Student: The target is an iron-only hydrogenase system regulator from Clostridia, and the site is an acidic helix with the loop and strand that follow it. The binder is a nanobody.

Target sequence: MNIYVMGISVEKRSEFGPKVQEILTRHGDRIIARFGIHDAENGSGLITLNVRGEEKFMEELAEELSAIPTVTVKYMSLK

Starting nanobody: QVQLQQSGGGLVQAGGSLRLSCAASGRTSSIVSVGWFRQAPGKEREFVGGIWLRSGRTTYADSVRGRFTISRDDAKATVYLQMNSLKPEDTAVYYCATASSYTPLNSESQYDIWGQGTQVTVSS

Co-folded model of the target and the binder:
Amino acid sequence: MNIYVMGISVEKRSEFGPKVQEILTRHGDRIIARFGIHDAENGSGLITLNVRGEEKFMEELAEELSAIPTVTVKYMSLK
Amino acid sequence: QVQLQQSGGGLVQAGGSLRLSCAASGRTSSIVSVGWFRQAPGKEREFVGGIWLRSGRTTYADSVRGRFTISRDDAKATVYLQMNSLKPEDTAVYYCATASSYTPLNSESQYDIWGQGTQVTVSS
């Protein structure tokens, strides 16, 4: 069992942000914390998560999120 | 650092096949995806197909779906583009590229490291 930090960038937040949030809500059992910042001037957003799980889950989540246009995902293990 | 070495191009008749290779060296453990792009004379570079290295899932442009297949050999740190049923319209310089962040496979600007390009010429 590991704790990860995941960063999610969304450039067209109003258009694609809801789909990102839908995916995150489906995995809410794994998400310990969710913190969002939006850049109103550029219409973009950054979501930072603490996620409890295994590497395979993180890979699958990252791939699912990154299938959404403009979304970039990166994660790292903390422990 | 990651370096990419491409090989496998050349001249082939319509209906033929070619396999392109994209071999990675250096700090390859950070790579999460490989994309294939092509640029024909006088045209903009376009997405051909891509692969998530860990899951093996692939995506292809509509123009090549069903004819091109991306595969990998993890032991050789190499990704292949198998091109079947080639058409004169497939004539282009083909590029492979790698990304270290999860982004849409067709998002050209998000790829960090690019191969040198391989010419593929399909004669009618």

How do they meet?

Tutor: The nanobody's CDR2 loop faces the target's helix glutamates E55, E59 and E63, while CDR3 lies against the helix and the strand around target V73. Every structure, gain, loss and neutral result here is a computational estimate, not a measurement. Each variant is made from the working design, the best so far, and compared with it.

Student: Binder W52 rests against target E63 and S66. What does W52→R do?

Tutor: Predicted affinity is about the same, so W52 stays. Arginine lies against target E63 and forms a salt bridge with it. Binder R54 and Y102 gain contacts with target E55 and E59, respectively, but binder S55 loses its hydrogen bond to E63 and binder P104 leaves S66. The gains and losses may cancel.

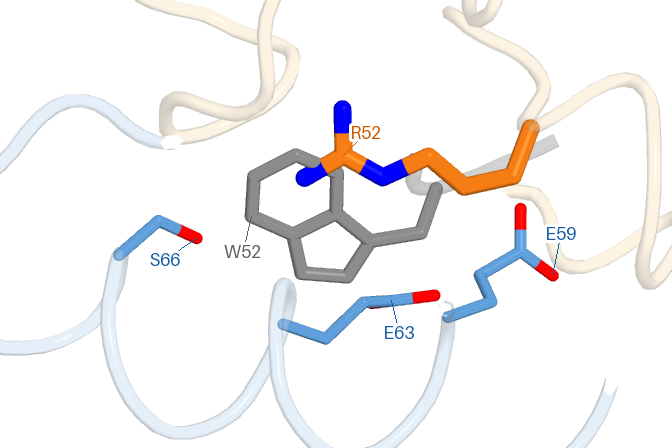
W52→R near target E59, E63 and S66, with the old side chain gray, the new one orange and target residues blue. Only one of the repeated predictions is pictured each time, with dashes for its possible hydrogen bonds; the text counts only contacts that most of the models share.

Student: And W52→N, at the same spot beside target E63 and S66?

Tutor: That variant is predicted to bind far worse, and no reliable pose emerges. Asparagine is probably too short to cover the helix surface that tryptophan reaches.

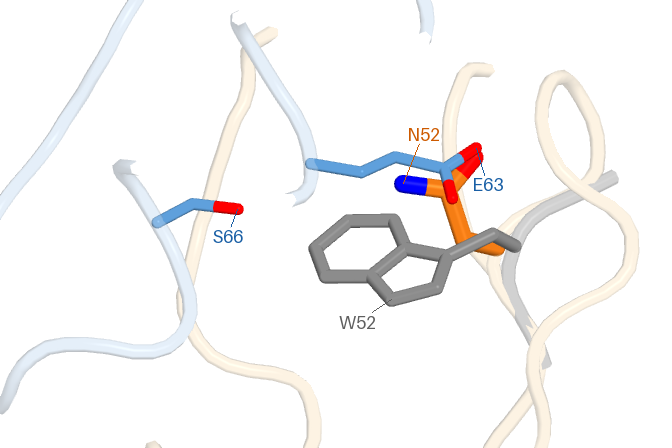
W52→N laid onto the earlier pose, with target E63 and S66.

Student: In CDR3, Y102 touches target A62, E63, V73 and Y75, and its backbone hydrogen-bonds to that of V73. What about Y102→L?

Tutor: It underperforms badly in silico, and the binder's placement becomes uncertain. Leucine is hydrophobic, but it may lack the breadth of a ring for spanning helix and strand.

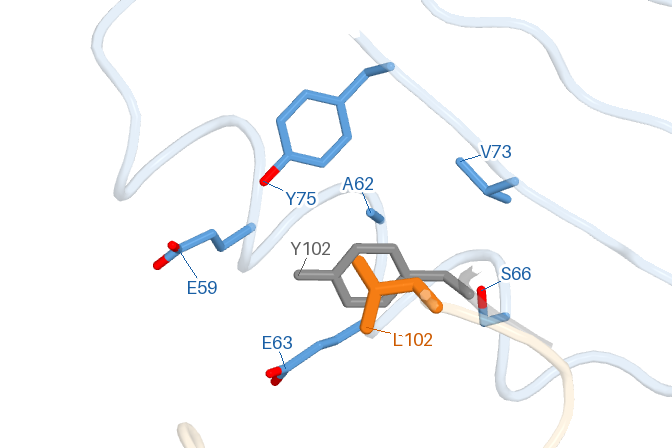
Y102→L with target E59, A62, E63, S66, V73 and Y75.

Student: Binder S55, in CDR2, hydrogen-bonds to target E63. How does S55→Y fare?

Tutor: The predicted effect is negative. There is no dependable pose to inspect, but tyrosine holds its hydroxyl much farther from the backbone and probably cannot reproduce serine's bond.

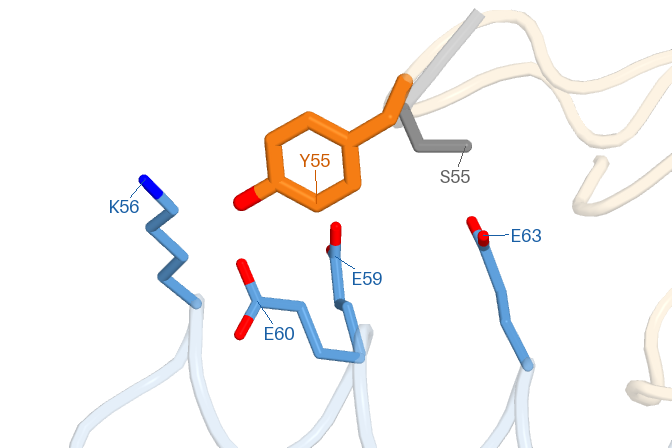
S55→Y with target K56, E59, E60 and E63.

Student: What if that same partner of target E63 gets the swap S55→D?

Tutor: Predicted affinity is far lower, with no convincing bound arrangement. Aspartate likely puts a negative charge beside the glutamate, where serine offers a hydrogen bond donor.

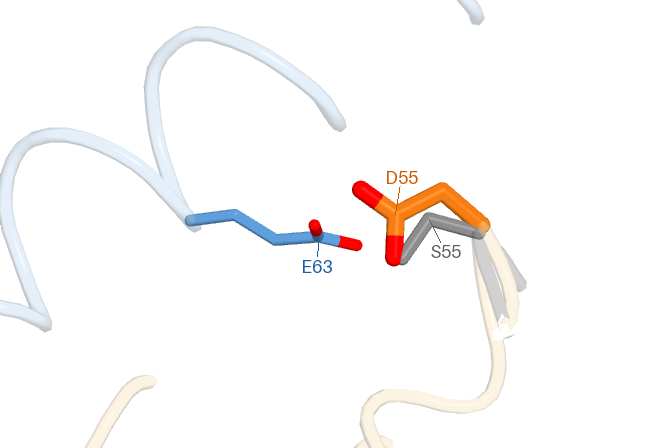
S55→D laid onto the earlier pose, with target E63.

Student: L105, in CDR3, has no steady contact with the target. What comes of L105→F?

Tutor: It outperforms the starting nanobody in silico and becomes the working design. Phenylalanine makes no steady target contact either, and binder T103 loses its packing against target T72, so the contacts don't explain the gain.

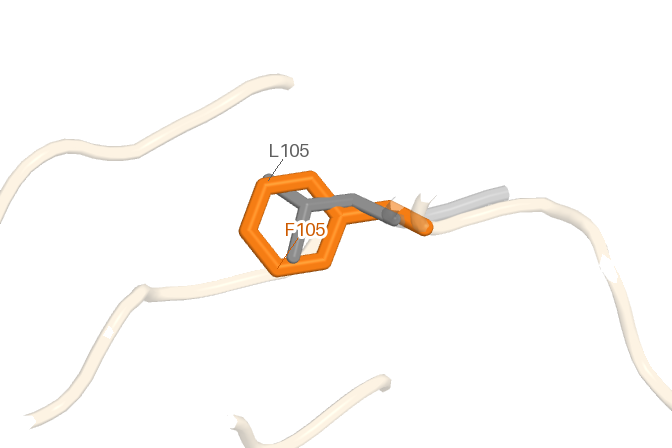
L105→F, with no target residue close enough to be drawn.

Student: Next door, binder P104 sits against target S66. What does P104→F do?

Tutor: This variant is inferior by the score, so proline stays. F104 makes backbone-to-backbone hydrogen bonds with target S66 and V71 and lies against A67, I68 and P69, while binder T103 gains a hydrogen bond to target T72. These added contacts don't account for the loss; perhaps this loop pays a price to adopt that shape.

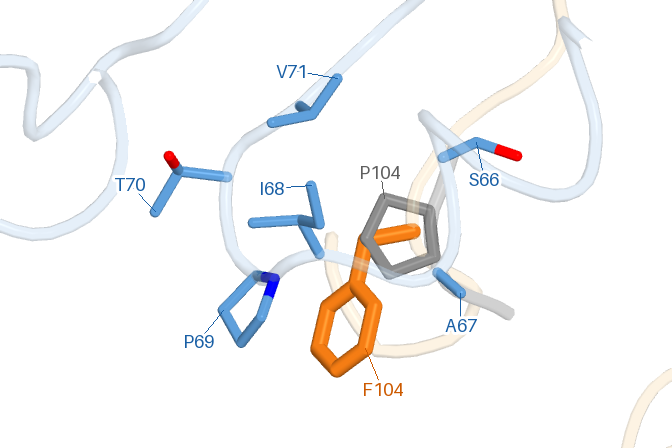
P104→F with target S66, A67, I68, P69, T70 and V71.

Student: And P104→L, replacing the same proline next to target S66?

Tutor: The predicted effect is strongly negative, and the binder cannot be placed with confidence. Leucine may give up proline's backbone rigidity without a compensating fit.

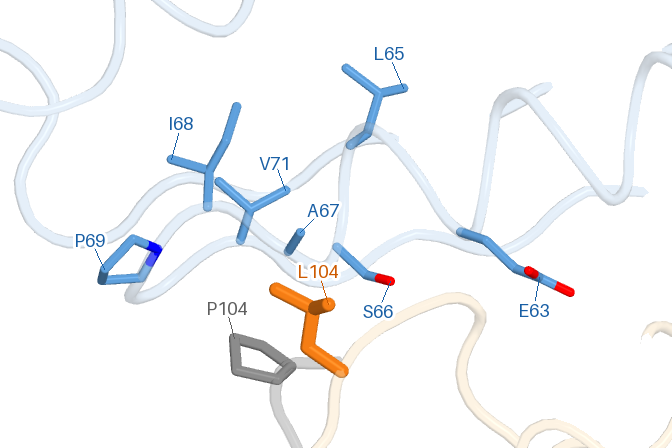
P104→L laid onto the earlier pose, with target E63, L65 through P69, and V71.

Student: Back in CDR2, W52 lies over target E63 and S66. What happens with W52→G?

Tutor: It is far inferior by the score and yields no trustworthy pose. Glycine removes the side chain and adds flexibility. As with asparagine, the likely problem is too little reach toward the helix.

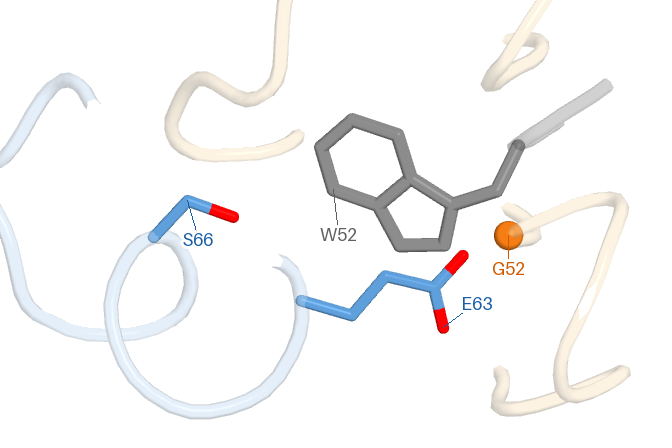
W52→G with target E63 and S66.

Student: Binder Y102 spans target A62, E63, V73 and Y75. How about Y102→T?

Tutor: Predicted affinity is much lower, and the docking is unresolved. Threonine keeps a hydroxyl and leucine keeps hydrophobicity, yet neither substitutes, which suggests that the large aromatic ring matters.

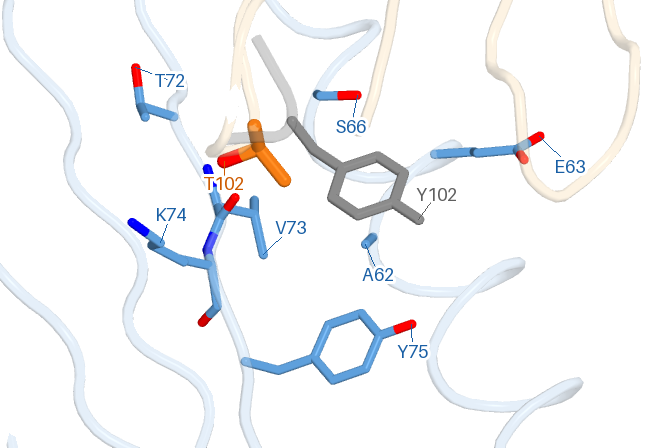
Y102→T laid onto the earlier pose, with target A62, E63, S66 and T72 through Y75.

Student: What does W52→F do where the binder's tryptophan meets target E63 and S66?

Tutor: The predicted effect is roughly neutral, and the working design keeps W52. Phenylalanine still leans on target E63, though not on S66. Tryptophan, arginine and phenylalanine all cover E63, so that appears to be this position's main job.

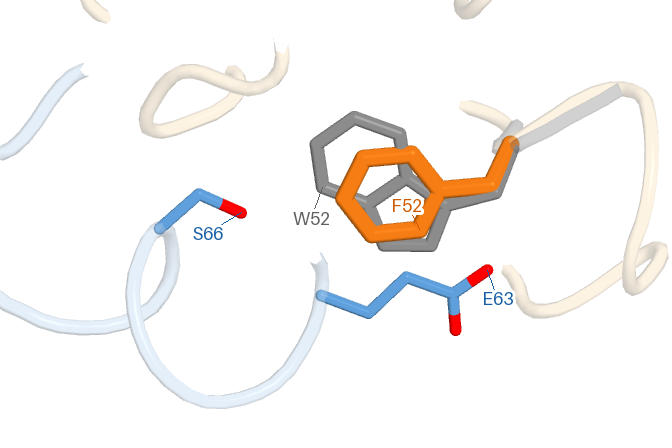
W52→F with target E63 and S66.

Student: Binder T103 now only grazes target S66, V71 and T72. What about T103→I?

Tutor: The variant is predicted to bind better, so I103 joins F105 in the working design. Isoleucine brushes the same residues just as lightly, but binder Q110 gains a hydrogen bond to the backbone of target V71. The benefit may be indirect, with a similarly branched but more hydrophobic side chain adjusting how CDR3 sits.

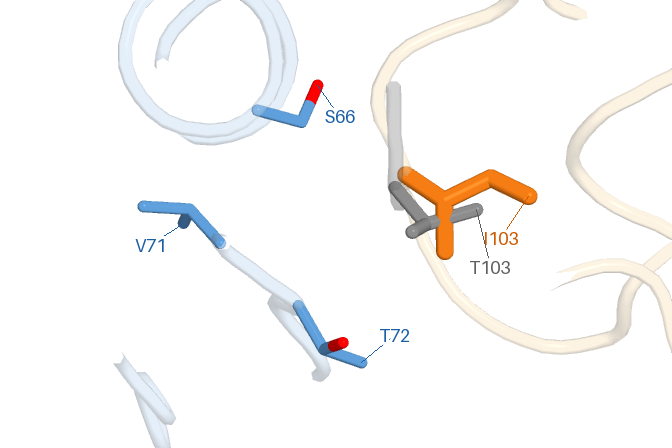
T103→I with target S66, V71 and T72.

Student: S100, also in CDR3, makes only glancing contact with target K74. How does S100→G compare?

Tutor: It is about level by the score, so serine remains. Glycine's contact with K74 is equally faint, suggesting that this side chain contributes little here.

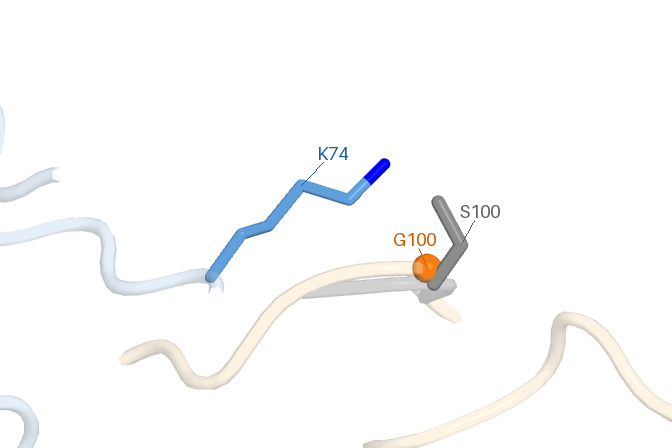
S100→G with target K74.

Student: In CDR2, R57 forms a salt bridge with target E63. What follows from R57→Y?

Tutor: It underperforms by a wide margin in silico. Tyrosine finds no lasting target contact, binder P104 shifts from target S66 to V71, and binder Q110 loses its bond to the V71 backbone. Removing the positive charge probably costs an anchor on the acidic helix, with effects reaching CDR3.

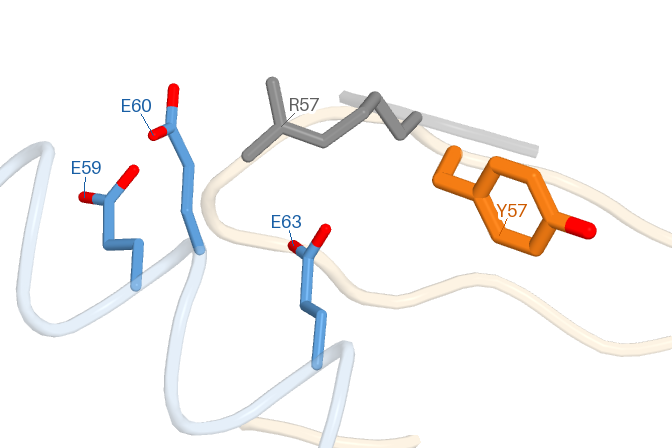
R57→Y with target E59, E60 and E63.

Student: With I103 in place, binder P104 touches target S66 and P69. What does P104→L do in this setting?

Tutor: Once more it is predicted to bind much worse, without a credible pose. Leucine seems a poor replacement for the rigid proline beside either neighbor.

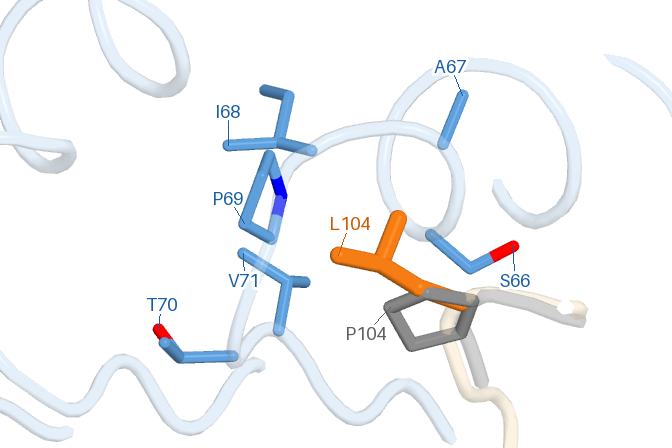
P104→L laid onto the earlier pose, with target S66 through V71.

Student: Binder S55 still hydrogen-bonds to target E63. And S55→Y on the current working design?

Tutor: This time the predicted effect is strongly negative, and the pose is again uncertain. Together with the aspartate variant, that points to a need for a small, uncharged hydrogen bond donor.

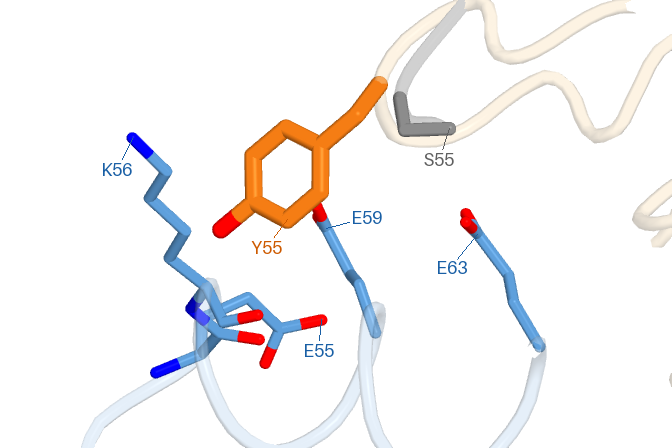
S55→Y laid onto the earlier pose, with target E55, K56, E59 and E63.

Student: And P104→F on this working design, where the proline contacts target S66 and P69?

Tutor: Predicted affinity is higher, and the swap is carried forward. F104 forms a backbone-to-backbone hydrogen bond with target S66 and rests on A67, I68 and P69, while binder S101 loses its packing against target K74. The earlier F104 variant, which underperforms, differs only in having T103, so the neighbor decides the outcome. Isoleucine may help the loop accommodate the ring, though the contacts don't show how.

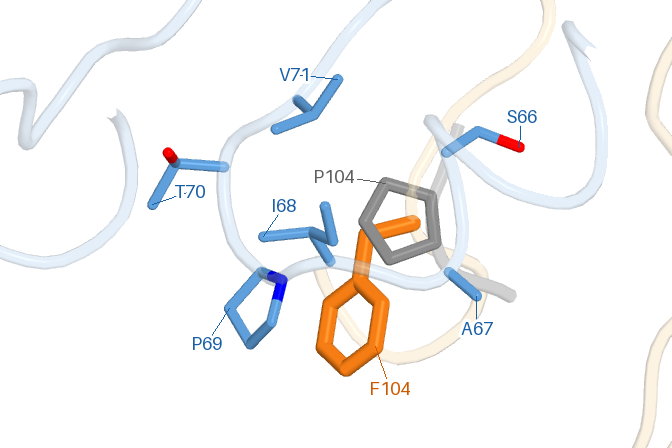
P104→F beside binder position 103, with target S66 through V71.

Student: Which design is best overall?

Tutor: The one carrying T103→I, P104→F and L105→F. It is predicted to bind far better than the start, and its modelled interface is confident.

Final nanobody: QVQLQQSGGGLVQAGGSLRLSCAASGRTSSIVSVGWFRQAPGKEREFVGGIWLRSGRTTYADSVRGRFTISRDDAKATVYLQMNSLKPEDTAVYYCATASSYIFFNSESQYDIWGQGTQVTVSS

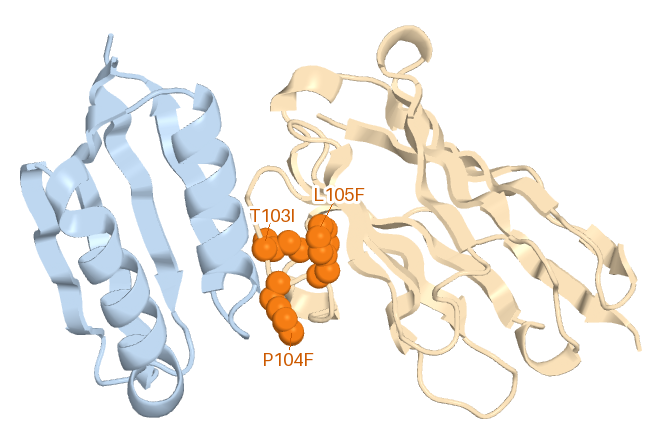
The whole final complex, with the target pale blue, the binder pale orange and the side chains that differ from the start as orange spheres.

Student: So what does this target want from a binder?

Tutor: The predictions favor positive charges and hydrogen bond donors along the acidic helix. Binder R54 pairs with target E55, lies against E59 and hydrogen-bonds to Y75. Target E63 takes a salt bridge from binder R57, a hydrogen bond from the small S55, and cover from a large side chain at binder position 52, where tryptophan, phenylalanine and arginine do about equally well.

In CDR3, they favor the aromatic Y102 between helix and strand, with its backbone bonded to target V73. After it come the hydrophobic I103, the ring of F104 against target A67, I68 and P69, and F105, which seems to help indirectly. Polar contacts complete the interface, from binder S100 to target K74 and from binder Q110 to target V71 and T72.

On the binder, the predictions argue against small residues at 52, tyrosine or aspartate at 55, trading the charge at 57 for tyrosine, losing the ring at 102, and leucine at 104. They favor phenylalanine at 104 when 103 is isoleucine, but not when it is threonine.